# A helical minibinder on the strand surface of N-acetylglutamate synthase

The binder covers a surface of N-acetylglutamate synthase built mostly from β-strands, where aromatic and aliphatic side chains lie among charged and polar ones. Two helices of the 65-residue minibinder rest against it.

Target sequence: MGSQQVSYDGRTFRSASNTENGEVSSATVFHYHQDGKIVWAEYGGGSIARGFLIATVQTDKDNKHTLDARYEHVNVAGELMTGRCRSTPEILEDGRIRLHEDWQWTSGDGSSGQSIVEEEKK

Starting binder: MTLEEFNAALERKSREFLRKQRRAVYKLPGLSEEEKEAIIAEMKRGMGQMEREIKALYAAQLAAQ

All structures and outcomes described here are computed, and none is measured. Each variant makes one replacement in the running best, initially the starting binder, and is compared with it. Residues belong to the binder unless assigned to the target.

## The surface around target Thr56 and Trp40

Asparagine in place of Leu57, on the second helix, is predicted to bind far worse. Leucine lies against target Thr56 and Asp68, whereas asparagine offers only a hydrogen bond to that aspartate. The bond apparently cannot make up for the lost nonpolar contact.

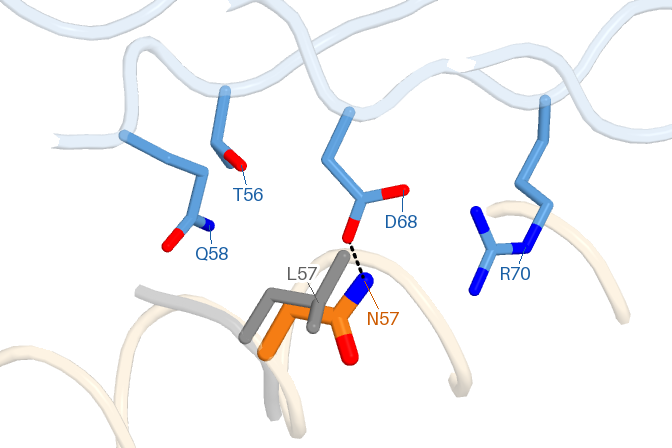
Asparagine (orange) in place of Leu57 (gray), with target Thr56, Gln58, Asp68 and Arg70 in blue. These views use one predicted model apiece and draw its polar contacts as dashes; the text counts only contacts that most of the models share.

Isoleucine in place of Lys13, on the first helix, is predicted to bind better and is carried forward. Lysine meets target Trp40, while isoleucine reaches both that ring and target Ile38. An uncharged, branched side chain probably suits this hydrophobic pair better.

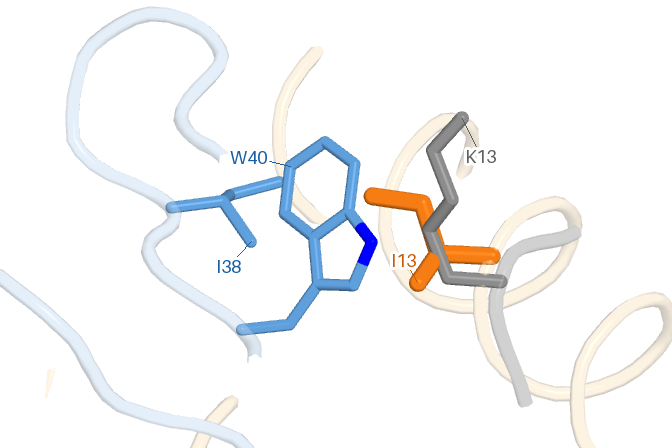
Isoleucine in place of Lys13, beside target Ile38 and Trp40.

With tyrosine in place of Gln61, predicted binding is much weaker. The glutamine, late in the second helix, touches target Gln58 and hydrogen-bonds to the backbone of target Val57. The variant cannot be positioned reliably, so crowding by the ring is only a possible explanation.

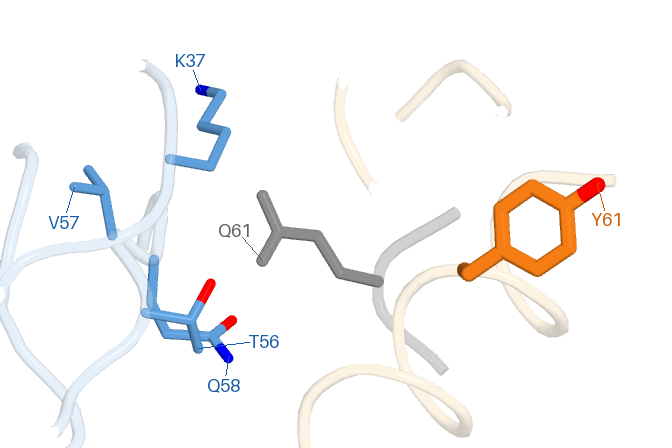
Tyrosine in place of Gln61, superimposed on the earlier design's pose, near target Thr56, Val57 and Gln58.

## The patch of target Ile38, Phe52 and Ile54

Lysine in place of Glu51 leaves predicted binding about the same, and glutamate stays. Both side chains merely graze target Ile54 from the second helix, which may explain why reversing the charge matters so little.

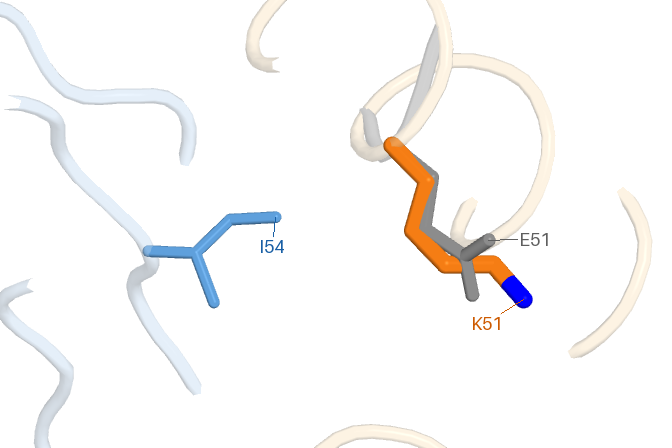
Lysine in place of Glu51, near target Ile54.

Glutamate in place of Met50 is computed to be highly unfavorable. From the second helix, methionine nestles among target Phe52, Ile54, Arg70, Tyr71 and Glu72. The variant's modelled placement is uncertain, but burying a carboxylate near hydrophobic groups and another glutamate would plausibly be costly.

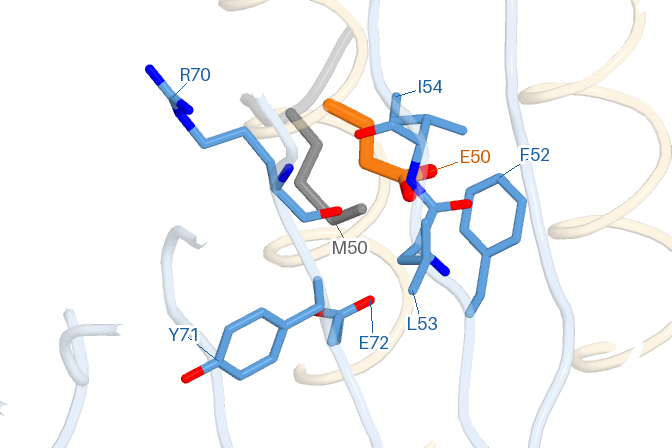
Glutamate in place of Met50, overlaid on the earlier design's pose, with target Phe52, Ile54, Arg70 and Glu72.

Methionine in place of Phe6 is computed to be roughly neutral and is not retained. The ring spans target Lys37, Ile38 and Thr56 from the first helix, and methionine keeps only the isoleucine contact. Gains elsewhere, including Leu28 against target Val76, may compensate.

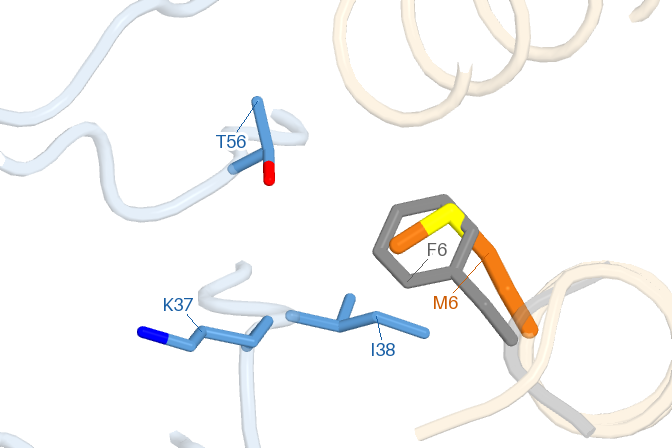
Methionine in place of Phe6, with target Lys37, Ile38 and Thr56.

With alanine in place of Leu10, predicted binding is stronger, and this variant becomes the running best. Leucine rests on target Ile38 and Ile54, which alanine scarcely reaches. However, Met1, Ala9 and Leu28 gain contacts with target Asp35, Ile38 and Val76, respectively. The smaller side chain may let the first helix settle more favorably.

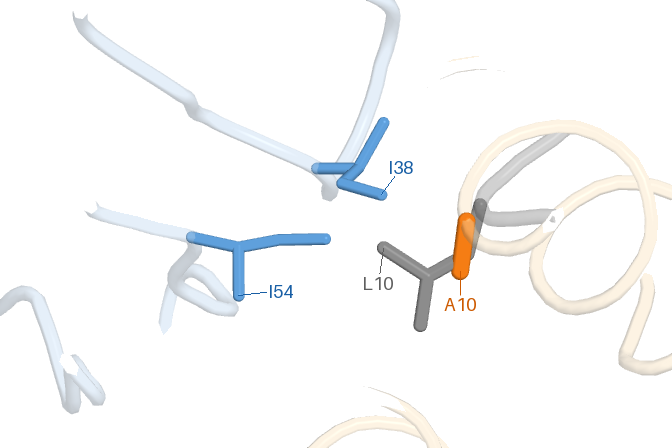
Alanine in place of Leu10, near target Ile38 and Ile54.

## The polar edge at target Asp68 and the adjoining center

Tyrosine in place of Leu57 is predicted to bind worse. Leucine contacts only target Asp68 in the running best. Tyrosine also reaches target Thr56 and Gln58, and hydrogen-bonds to both the glutamine and the aspartate. Meanwhile, binder Glu53 and Ile54 lose their packing against target Arg70, suggesting that the ring fits at its neighbors' expense.

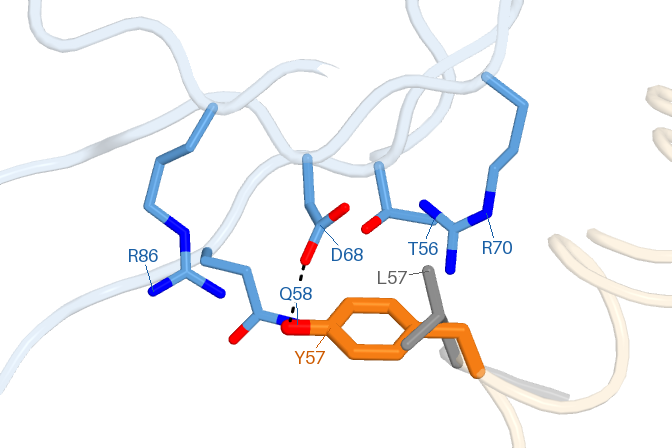
Tyrosine in place of Leu57, with target Thr56, Gln58, Asp68 and Arg70.

Leucine in place of Met47 makes little difference to predicted binding, so methionine remains. This second-helix position gives up target Phe52 and only brushes target Glu72. New first-helix contacts, including Gln21 with target Phe52, may offset the loss.

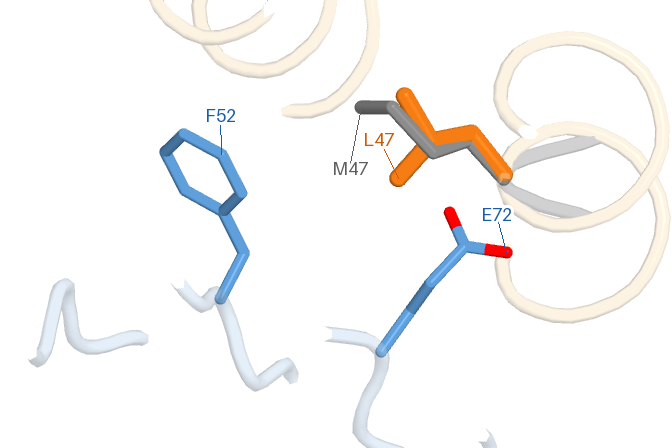
Leucine in place of Met47, near target Phe52 and Glu72.

Methionine in place of Ala10 is computed to be unfavorable. It makes fuller contact with target Ile54, but Met1 parts from target Asp35 and Lys37, and Ala9 from target Ile38. As with leucine, bulk here seems to hold the start of the helix away from the surface.

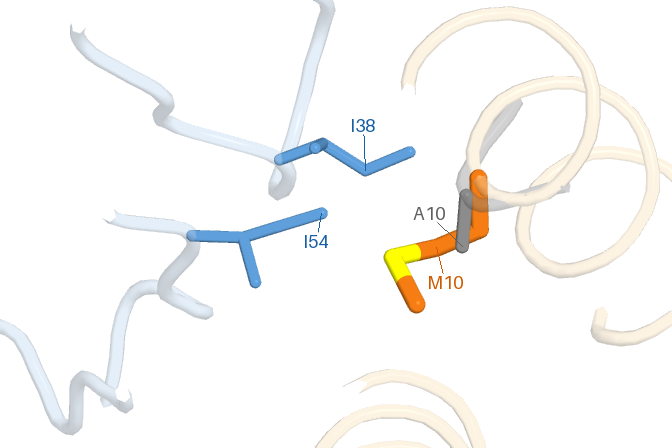
Methionine in place of Ala10, beside target Ile38 and Ile54.

Valine in place of the binder's Ile54 is predicted to bind about equally well and is not adopted. Isoleucine touches target Ile54, Ala55 and Arg70 from the second helix, while valine keeps only the first. That hydrophobic contact may be sufficient.

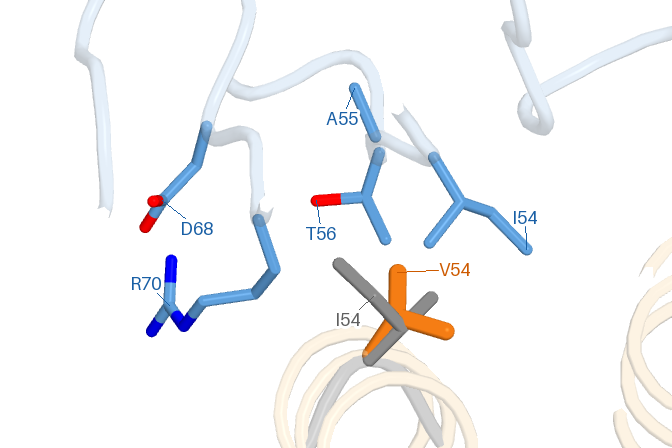
Valine in place of binder Ile54, with target Ile54, Ala55 and Arg70.

With asparagine in place of Gln61, predicted binding is essentially unchanged, and glutamine stays. In the running best, glutamine hydrogen-bonds to target Thr56 and lies against target Gln58, and the shorter amide hardly reaches either. These contacts seem dispensable, so the earlier tyrosine penalty more likely reflects bulk than a lost bond.

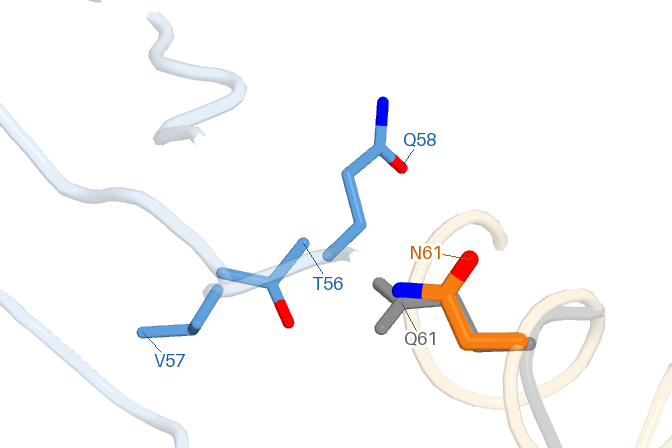
Asparagine in place of Gln61, near target Thr56, Val57 and Gln58.

Arginine in place of the binder's Ile54 gives weaker predicted binding. It keeps isoleucine's partners and adds a salt bridge to target Asp68 and a hydrogen bond to that residue's backbone. It also brings positive charge close to target Arg70, against which Glu53 no longer packs. Repulsion and the cost of burying a charge may outweigh the new bonds.

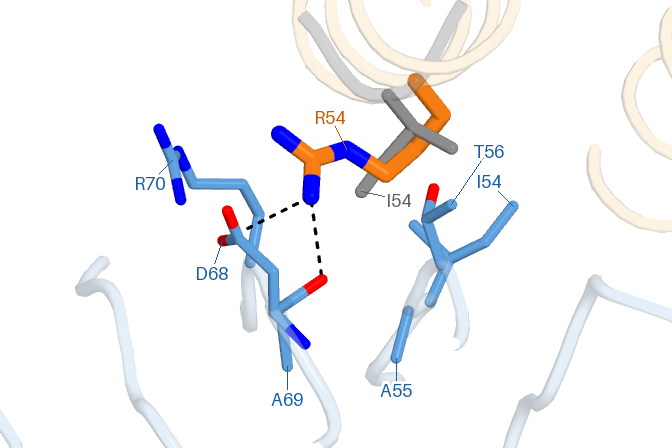
Arginine in place of binder Ile54, with target Ile54, Ala55, Asp68 and Arg70.

## The flanks at target Leu80, Trp40 and Arg50

Isoleucine in place of the binder's Glu42 is predicted to bind worse. Both residues lean on target Leu80 from the second helix, so the local contacts do not explain the result. Farther away, Ala9 loses target Ile38 and Leu28 loses target Val76.

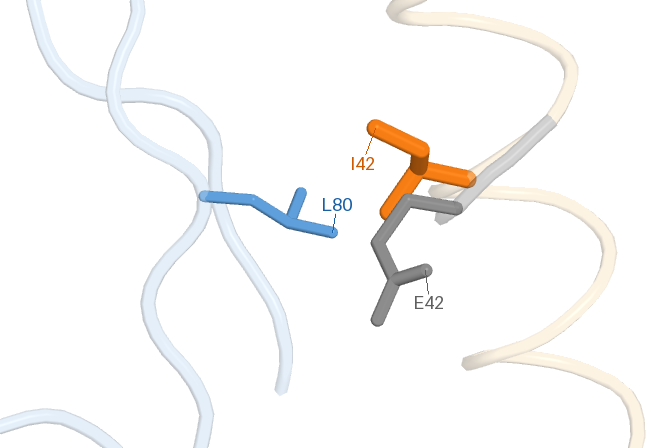
Isoleucine in place of binder Glu42, beside target Leu80.

Tryptophan in place of Ala9 is computed to be strongly unfavorable. It keeps alanine's contact with target Ile38 and adds target Trp40, but Met1 loses target Asp35, Gly36 and Lys37. The large ring may pry the binder's amino terminus off the surface.

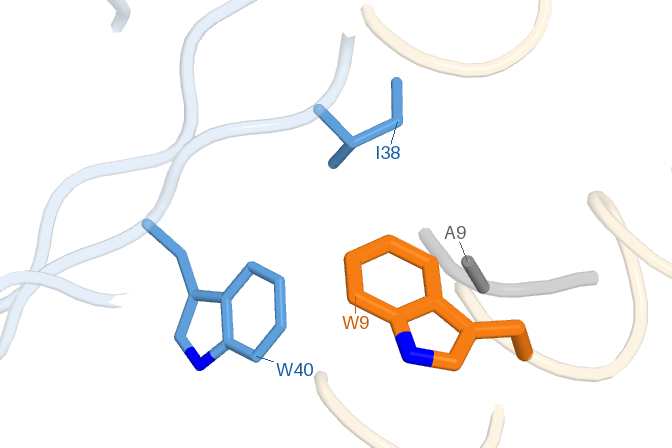
Tryptophan in place of Ala9, with target Ile38 and Trp40.

Glycine in place of Gln21 is computed to be favorable and joins the running best. Glutamine lies against target Arg50 and hydrogen-bonds to its backbone, whereas glycine only skims target Phe52. Along the first helix, Ile13, Phe17 and Lys20 gain target Ile54, Leu53 and Phe52, respectively, although Ile13 and Met50 lose target Phe52 and Phe17 loses target Glu42. Removing the side chain may let the helix reseat, despite glycine's usual cost to helix stability.

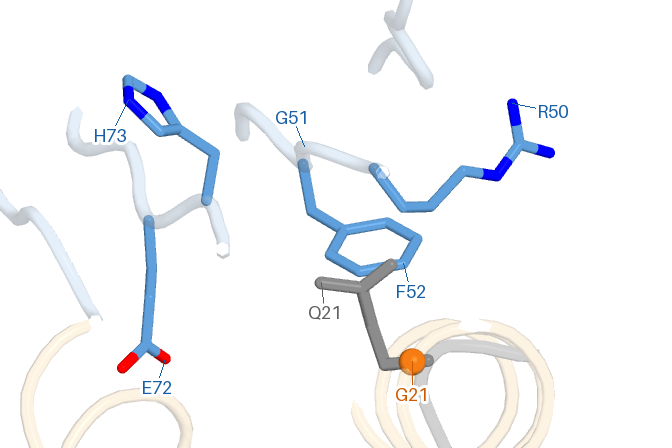
Glycine in place of Gln21, near target Arg50, Gly51 and Phe52.

## The whole interface

The best design overall combines isoleucine in place of Lys13, alanine in place of Leu10 and glycine in place of Gln21. It is predicted to bind far better than the starting binder, and its interface is modelled with confidence.

Final binder: MTLEEFNAAAERISREFLRKGRRAVYKLPGLSEEEKEAIIAEMKRGMGQMEREIKALYAAQLAAQ

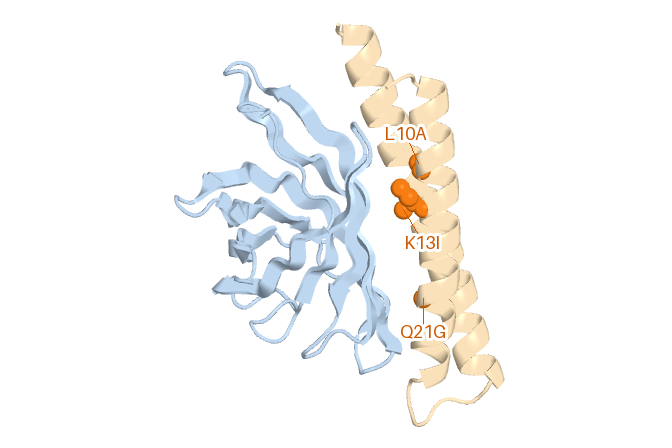
The final complex, with the target pale blue, the binder pale orange and side chains that differ from the start as orange spheres.

The predictions favor hydrophobic coverage of target Ile38, Trp40, Phe52 and Ile54. The first helix supplies it through Phe6, Ile13 and Phe17, and the second through Met47, Met50 and Ile54, with Leu57 preferred at the edge. Similar nonpolar residues are tolerated at binder positions 6, 47 and 54. Modelled salt bridges border this core, joining Lys20 to target Glu42 and Glu53 to target Arg70, although no variant tests them directly.

Small residues are favored at binder positions 9, 10 and 21, an amide over an aromatic ring at 61, and glutamate over isoleucine at 42. The predictions argue against bulk at 9 and 10, a negative charge at 50, a positive charge at 13 or 54, and trading Leu57 for hydrogen bonds. On this surface, they appear to reward the fit of both helices more than extra contacts from a single side chain.